Mutating an antibody against an Aquificales nucleotidyltransferase domain protein

Target, a polymerase beta nucleotidyltransferase domain-containing protein: MRLYDFEKKALKRIFEDFDGEIYIFGSRLKNDKKGGDIDIILKPKKKLFLKDILKIQAKYFLLTDTNIDIIQYDENNPFIKEVMKNAKKLDLSSL

Starting antibody Fv: VH: EVQLVESGGGLVQPGGSLRLSCAASGFTFSYRYMSWVRQAPGKGLEWVSVIKSDGTTNYADSVKGRFTISRHNSKNTLYLQMNSLRAEDTAVYYCARNGPLFGVWGQGTTVTVSS VL: DIVMTQSPSFLSASVGDRVTITCRASQGIIFFLAWYQQKPGKAPKLLIYAADDLFSGVPSRFSGSGSGTEFTLTISSLQPEDFATYYCQQANSSSPSTFGQGTKLEIK

The two are predicted to dock like this:
């Protein structure tokens, strides 16, 4: 999993009050690539509204000058079920 | 500790040129957007230009075509080439990290454009 | 460009007062708004980002609110060190960044 220090700090900040599980997927899991967008699946204990997700993405952009792509876990979504097979749980305390 | 130090300001005649530099330390310079912001005497803040980590740039309309922002990542240095200077370009010029959001600022360098 | 209009441009207040400064954007900017404090001869300091999030080390008496086109900075109990000029800034990635004209806060 490839994250720069400023990205780790930003992730800790934007999710500090988040209650649930956070997963990373996509290109940041591949060792042979550099950069790319951070792709996140959130599995919150309490369902988030779209405005909550948009605000988290805006905070990340304002802290890092880069975008973060966030989707909320949905067990009925075939795309999410497929990407979860290789997604890695993100532990904010270990960053 | 994160530091930004501007230099290259001075007195110049209208129509002249100056090159400002900003030396950065304490962070990975190549990963960050960098901006110039200016403040004319007794006036408010005016964003001037940004350079992204991939080298793409944007400019305020008031300076477009006259100013060029650039960076040298291995030297941790940001530049502003100012050409065709006008009296209204007189200001303190700040360099700042985090392009759209300015959490770290230098102390500024003064540019005076006067006959 | 997105024009940022602050009000008031000048404010006189006493220590302990609650102070409110507003900022209006000419177009919707969602949450892409920051607030800065500047003292004479010093570079600005970031106070609030994303309209309502306190930057690290900023006292809790500062707060921000708003979204879209109208935004507010509030100082709940004014302290002597809070007399300064305050700026809002839009930071929407789709347009050049712009600042409001500033609000000078002076001691009464």
């Amino acid at each position: 999993m490839r994250l720069y220090d400023f990205e780790k700090k930003a992730l800790k900040r934007i999710f500090e009050d988040f209650d649930g599980e956070i997963y990373i997927f996509g290109s940041r899991l591949k060792n042979d690539k550099k950069g790319g967008d951070i792709d996140i699946i959130l599995k919150p204990k309490k369902k988030l509204f779209l405005k909550d997700i948009l605000k988290i993405q805006a905070k990340y952009f304002l802290l890092t000058d880069t975008n973060i792509d966030i989707i909320q876990y949905d067990e009925n979504n075939p795309f999410i079920k497929e990407v979860m097979k290789n997604a890695k749980k993100l532990d904010l305390s270990s960053l | 500790e994160v530091q930004l130090v501007e230099s290259g300001g001075g007195l110049v005649q209208p129509g002249g040129s100056l090159r400002l530099s900003c030396a950065a330390s304490g962070f990975t310079f190549s990963y960050r957007y960098m901006s110039w912001v200016r403040q004319a005497p007794g006036k408010g803040l005016e964003w001037v230009s940004v350079i992204k980590s991939d080298g793409t740039t944007n400019y305020a309309d008031s300076v477009k075509g006259r100013f060029t922002i650039s960076r040298h990542n291995s030297k941790n240095t940001l530049y502003l080439q100012m050409n065709s200077l006008r009296a209204e370009d007189t200001a303190v010029y700040y360099c700042a990290r985090n392009g759209p959001l300015f959490g770290v600022w230098g102390q500024g360098t003064t540019v005076t454009v006067s006959s | 460009d997105i024009v940022m209009t602050q009000s008031p441009s000048f404010l006189s207040a006493s220590v302990g007062d609650r102070v409110t400064i507003t900022c209006r954007a000419s177009q919707g900017i969602i949450f892409f708004l920051a607030w800065y404090q500047q003292k004479p001869g010093k570079a600005p300091k970031l106070l609030i980002y994303a309209a309502d999030d306190l930057f690290s080390g900023v006292p809790s008496r500062f707060s921000g609110s708003g979204s879209g086109t109208e935004f507010t900075l509030t100082i709940s109990s004014l302290q002597p060190e809070d007399f300064a000029t305050y700026y809002c800034q839009q930071a929407n990635s789709s347009s050049p960044s712009t600042f409001g004209q500033g609000t000078k806060l002076e001691i009464k």

The site spans helical residues Phe6, Arg13, Lys55, Ala58, Lys59 and Phe61 to Thr64, plus loop residues Tyr4 and Asp65. Antibody residues are marked HC (heavy chain) or LC (light chain) and numbered sequentially along each chain; unmarked residues are the target's. All structures and effects here are model predictions, untested by experiment. Each round mutates the working design, the best so far.

Problem: Up, down or flat: how does HC R32E + HC G99D + LC D53G affect predicted binding?

Solution: Down. Originally, HC Arg32 in CDR-H1 hydrogen-bonds to the Leu63 backbone, HC Gly99 grazes Asp65, and LC Asp53 in CDR-L2 salt-bridges Lys59. The variant has no reliable pose. Losing those bonds while adding acids near Asp65 may explain why.

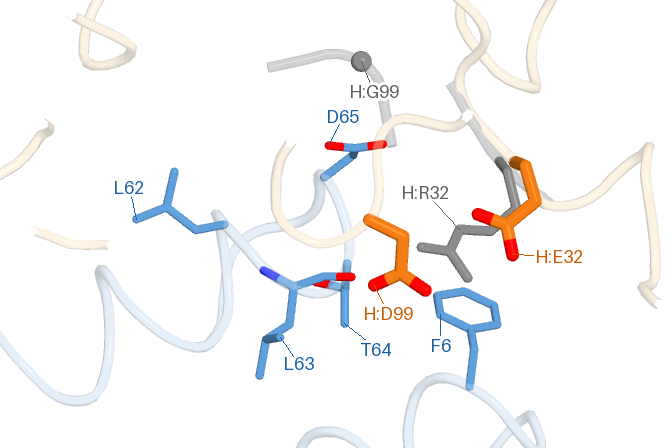
HC R32E + HC G99D overlaid on the earlier pose near Phe6, Leu63 and Asp65, with old side chains gray, new ones orange and target residues blue. Dashes in these pictures mark polar contacts in a single prediction; the text goes by what most predictions agree on, which may be fewer bonds.

Problem: Would HC Y31K + HC N98G be preferred over the working design?

Solution: Yes, it is predicted to bind far better, and is kept. HC Lys31 lies against Tyr4 and Phe6 as the tyrosine did, while HC Gly98 only brushes Asp65. Nearby, HC Arg32 gains a hydrogen bond to the Thr64 backbone and HC Pro100 meets Leu62. The loops may settle better, though neither mutation can be credited alone.

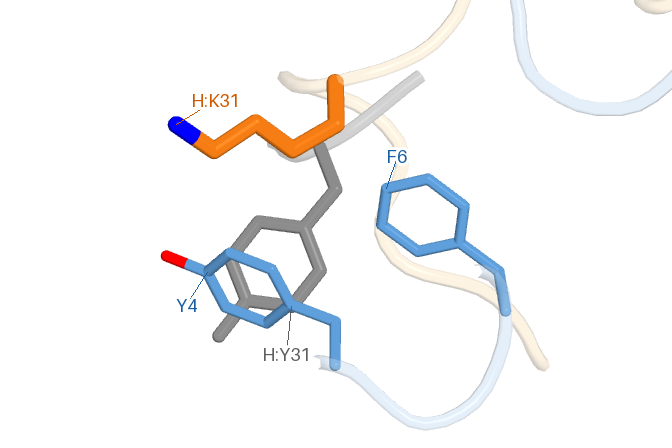
HC Y31K with Tyr4 and Phe6.

Problem: In what direction, if any, would HC Y33H + LC F31L + LC D53Y move predicted binding?

Solution: Sharply downward. HC His33 keeps the tyrosine's contact with Asp65 but loses Phe61. LC Leu31 in CDR-L1 still reaches Lys55, but no longer Ala58. Uncharged LC Tyr53 gives up the Lys59 salt bridge. These losses probably add up.

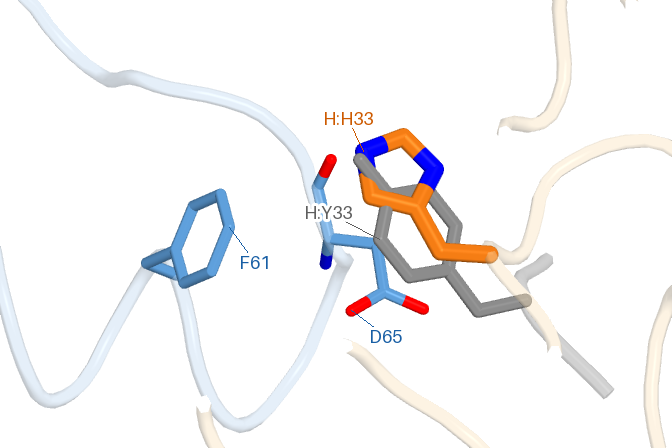
HC Y33H with Phe61 and Asp65.

Problem: Does HC R32Y + HC G98D improve predicted affinity?

Solution: No, it drops steeply, and the model finds no convincing pose. HC Arg32 has been bonding to the Leu63 and Thr64 backbone and pairing with Asp65. Tyrosine cannot supply that charge, and HC Asp98 may repel Asp65.

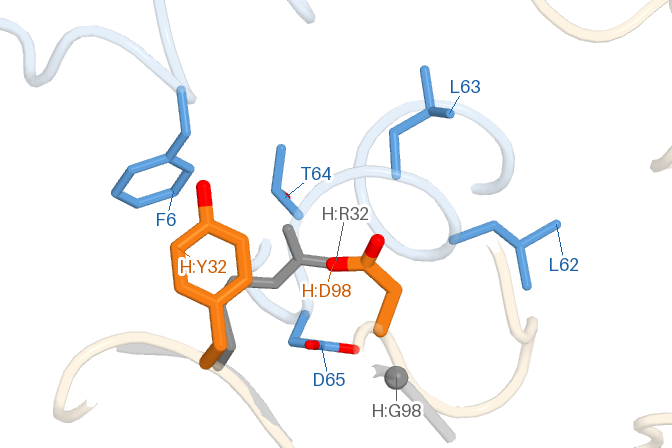
HC R32Y + HC G98D overlaid on the earlier pose near Leu63, Thr64 and Asp65.

Problem: Following HC G98N + HC P100Y, how does the binder compare with the working design?

Solution: It is predicted to bind better, and both CDR-H3 mutations stay. The restored HC Asn98 hydrogen-bonds to the Leu62 and Leu63 backbone, and HC Tyr100 rests on Phe61, whereas proline touched Leu62. HC Gly99 gains a backbone bond to Asp65, while HC Arg32 trades Thr64 and Asp65 for Phe6. Since round 2 gains by removing this asparagine, its value seems to depend on its neighbours.

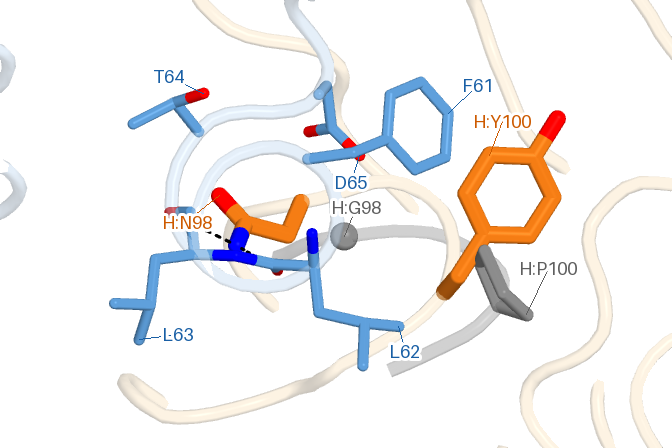
HC G98N + HC P100Y with Phe61, Leu62, Leu63 and Asp65.

Problem: Does predicted binding go up, go down or stay flat with LC F31N + LC A50E?

Solution: Far down, with no dependable pose. LC Phe31 covers Lys55 and Ala58, and LC Ala50 sits close to Lys55, Lys59 and Leu62. Asparagine likely forfeits the ring's nonpolar packing, and glutamate may be too bulky despite the nearby lysines.

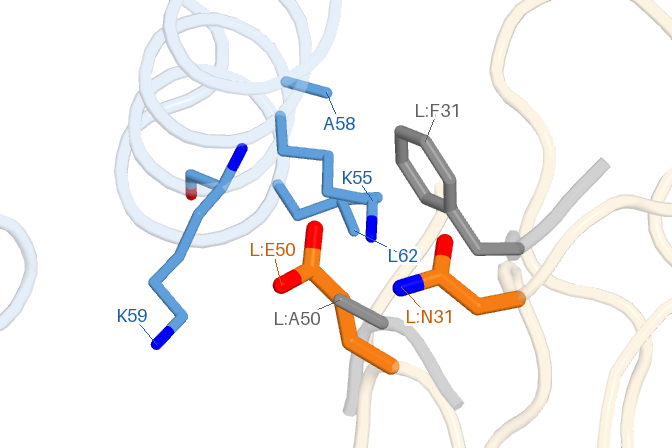
LC F31N + LC A50E with Lys55, Ala58, Lys59 and Leu62.

Problem: Would HC K31W + LC F31D be favored for engaging the target?

Solution: No, the working design is predicted to bind far better. HC Trp31 keeps Tyr4 but loses Phe6, and HC Arg32 releases the Leu63 backbone. LC Asp31 exchanges packing on Lys55 and Ala58 for a Lys55 salt bridge, which apparently cannot offset the losses.

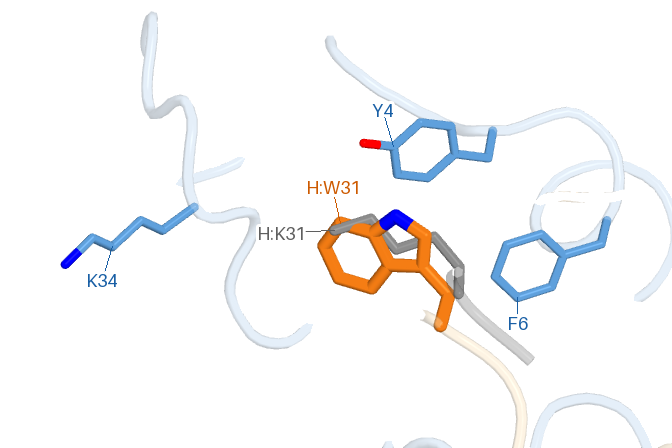
HC K31W with Tyr4, Phe6 and Lys34.

Problem: Which way, if any, would HC G103D + LC A91N shift predicted binding?

Solution: Upward, and the pair is adopted. HC Asp103 skims Leu63, where glycine had no lasting contact. LC Asn91 in CDR-L3 grazes Leu62 as alanine did, and LC Ser93 leaves Phe61. These contacts do not explain the gain.

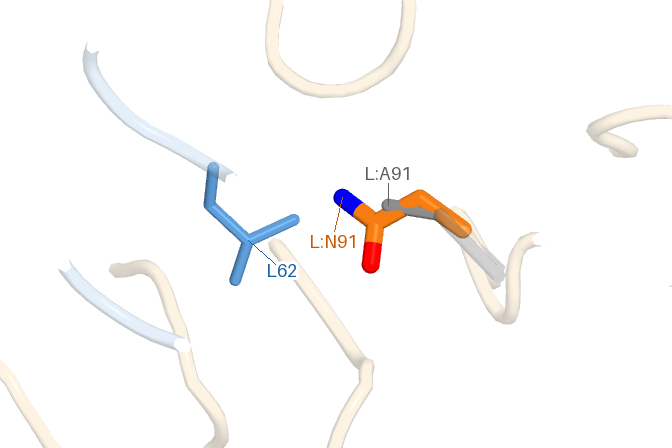
LC A91N with Leu62.

Problem: Is affinity expected to improve with HC Y100K + LC Y49R?

Solution: No, predicted affinity falls substantially. HC Lys100 only brushes Phe61, where tyrosine packed. In the framework, LC Tyr49 lies on Lys59 and Leu63; arginine keeps Leu63 but presses its positive charge against Arg13. Repulsion and lost ring packing plausibly outweigh a new LC Asp53 salt bridge to Arg13.

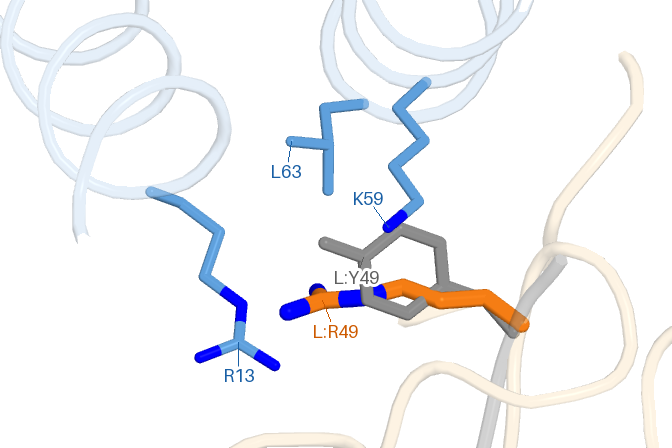
LC Y49R with Arg13, Lys59 and Leu63.

Problem: How does the binder compare after HC Y33N + LC F55I + LC S93P?

Solution: It binds better in the model and becomes the working design. HC Asn33 adds a hydrogen bond to the packing that tyrosine made on Asp65. LC Pro93 meets Phe61, which serine had left, and LC Ile55 stays peripheral, near Arg13. LC Tyr49 also reaches Leu62, and LC Asp53 pairs with Arg13. Any of these may contribute.

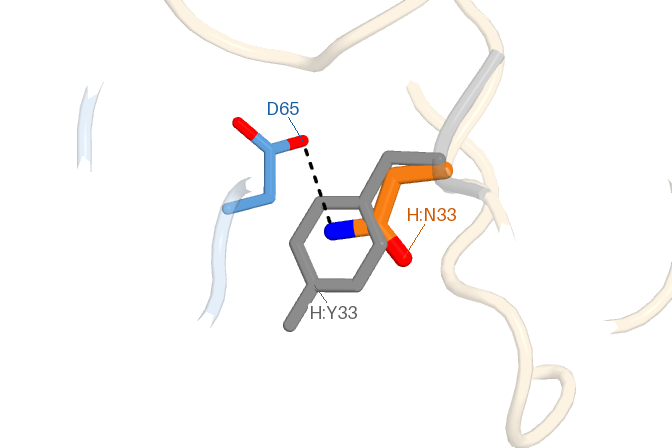
HC Y33N with Asp65.

Problem: Up, down or flat: what is predicted for HC N33Q + LC Y49Q?

Solution: Down, by a lot. The longer HC Gln33 touches Asp65 without the hydrogen bond. LC Gln49 retains Leu63 but loses Lys59 and Leu62, suggesting that this patch suits a broad ring.

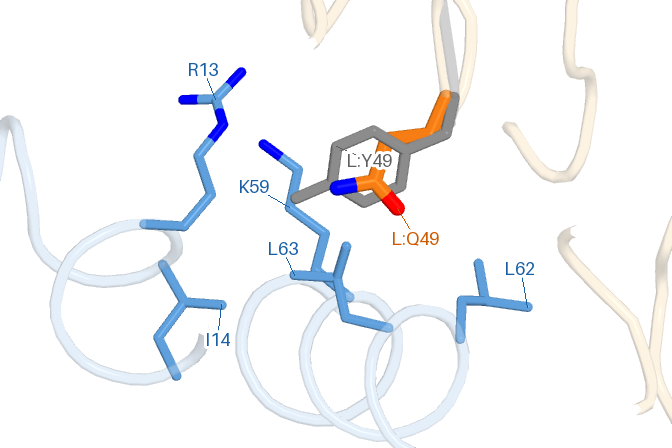
LC Y49Q with Arg13, Lys59, Leu62 and Leu63.

Problem: Would HC N98G + LC I30S + LC D53Q be preferred over the working design?

Solution: No, its predicted binding is much weaker. HC Gly98 lacks the amide that bonded to the Leu63 backbone. Neutral LC Gln53 cannot salt-bridge Arg13 or Lys59, and LC Asp52 loses Lys55, so lost charge pairing is a likely cause. LC position 30 has no steady contact either way.

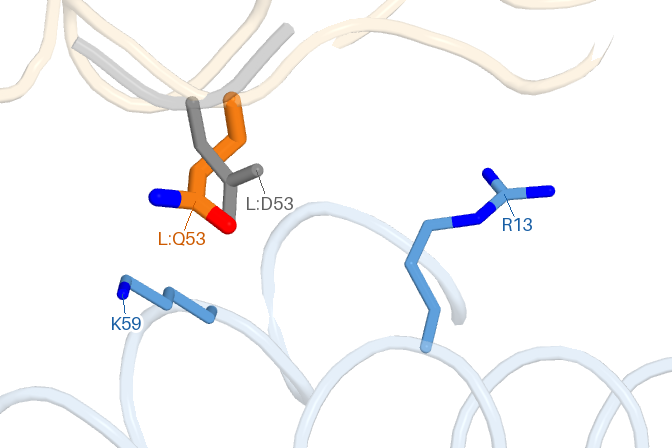
LC D53Q with Arg13 and Lys59.

Problem: In what direction, if any, would HC G99N + LC D53E + LC N91Y move predicted binding?

Solution: Steeply downward, and the pose shifts. LC Glu53 pairs with Lys55 instead of Arg13 and Lys59, and LC Tyr91 lands on Phe61. HC Asn99 keeps its backbone bond to Asp65, but HC Asn98 loses its bond to Leu63. The larger side chains may push the antibody out of register.

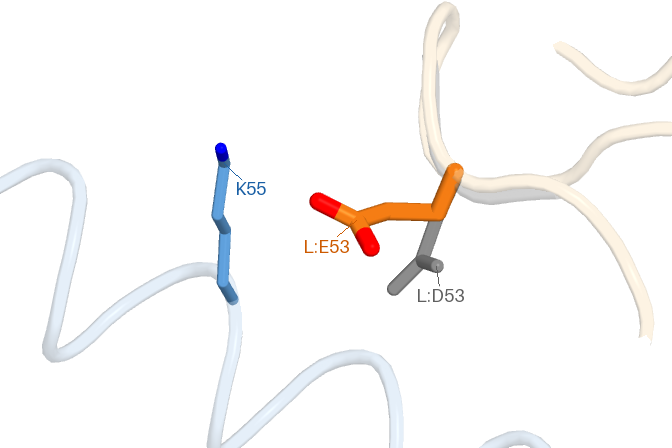
LC D53E with Lys55, the old binder overlaid on the new pose.

Problem: Does HC K31I + HC Y100I + LC D53Y improve predicted affinity?

Solution: No, it drops greatly. HC Ile31 preserves packing on Tyr4 and Phe6, and HC Ile100 touches Leu62 as well as Phe61. However, LC Tyr53 merely leans on Lys55 and Lys59, and the salt bridges of LC Asp53 and LC Asp52 vanish, as does the HC Arg32 bond to Leu63. Packing seems a poor substitute for these polar links.

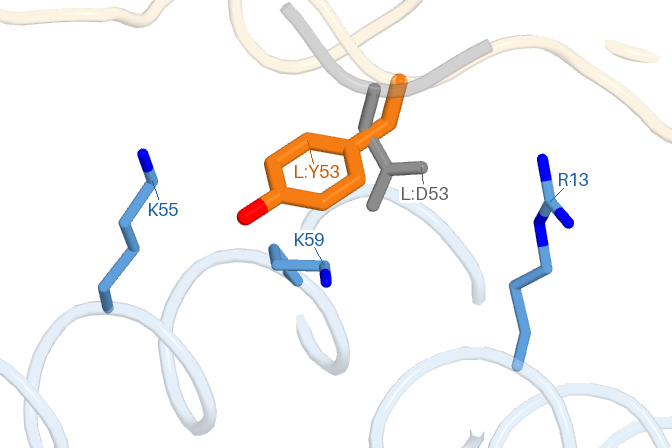
LC D53Y with Arg13, Lys55 and Lys59.

Problem: Following HC N33G + HC Y100H, how does the binder compare with the working design?

Solution: It is predicted to bind comparably, so the working design stands. HC His100 keeps a ring on Phe61. HC Gly33 loses the Asp65 hydrogen bond, but HC Lys52 now touches Asp65, perhaps compensating.

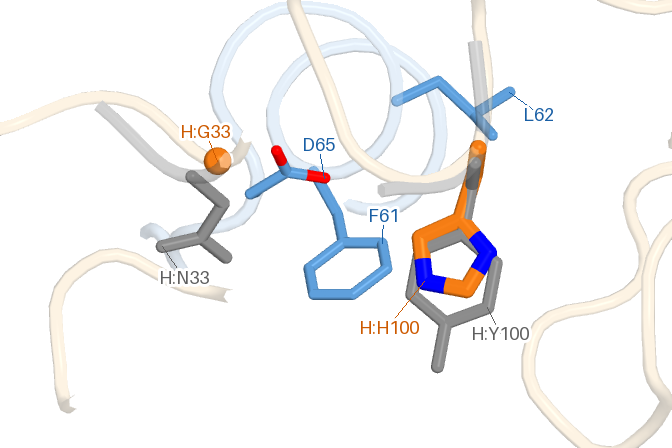
HC N33G + HC Y100H with Phe61, Leu62 and Asp65.

The best design comes from round 10 and carries HC Y31K + Y33N + P100Y + G103D and LC F55I + A91N + S93P. It has a confidently modelled interface and is predicted to bind far better than the start.

Final sequence: VH: EVQLVESGGGLVQPGGSLRLSCAASGFTFSKRNMSWVRQAPGKGLEWVSVIKSDGTTNYADSVKGRFTISRHNSKNTLYLQMNSLRAEDTAVYYCARNGYLFDVWGQGTTVTVSS VL: DIVMTQSPSFLSASVGDRVTITCRASQGIIFFLAWYQQKPGKAPKLLIYAADDLISGVPSRFSGSGSGTEFTLTISSLQPEDFATYYCQQNNPSSPSTFGQGTKLEIK

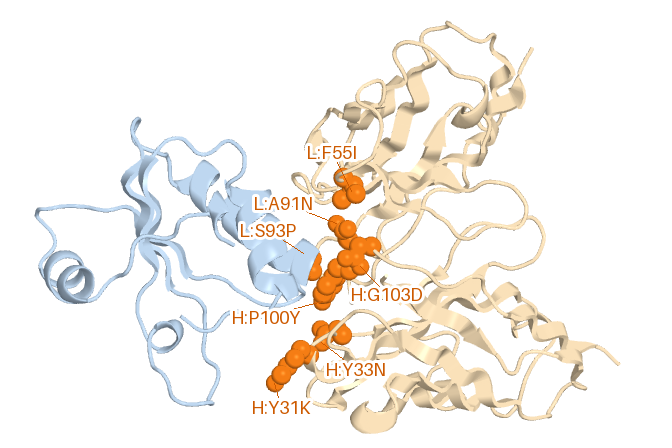
The final complex, with the target pale blue, the binder pale orange and side chains that differ from the start as orange spheres.

What does this target want? Mutations always come in groups here, so single-position preferences are inferences. Along the basic edge of Arg13, Lys55 and Lys59, the predictions favor aspartates at LC 52 and 53; every variant replacing LC Asp53, even with glutamate, fares worse. Over Ala58, Phe61, Leu62 and Leu63 they favor nonpolar packing from LC Phe31, LC Phe32, LC Tyr49, LC Pro93 and HC Leu101, with tyrosine or histidine at HC 100.

Around the Leu63 backbone and Asp65, they favor hydrogen-bond donors: HC Arg32 and, in the final setting, HC Asn98 and HC Asn33, although glycine is tolerated at HC 33 alongside HC His100. HC Lys31 suits Tyr4 and Phe6. The predictions argue against acids at HC 32, 98 or 99, a positive charge at LC 49, and enlarging HC Gly99 or LC Ala50.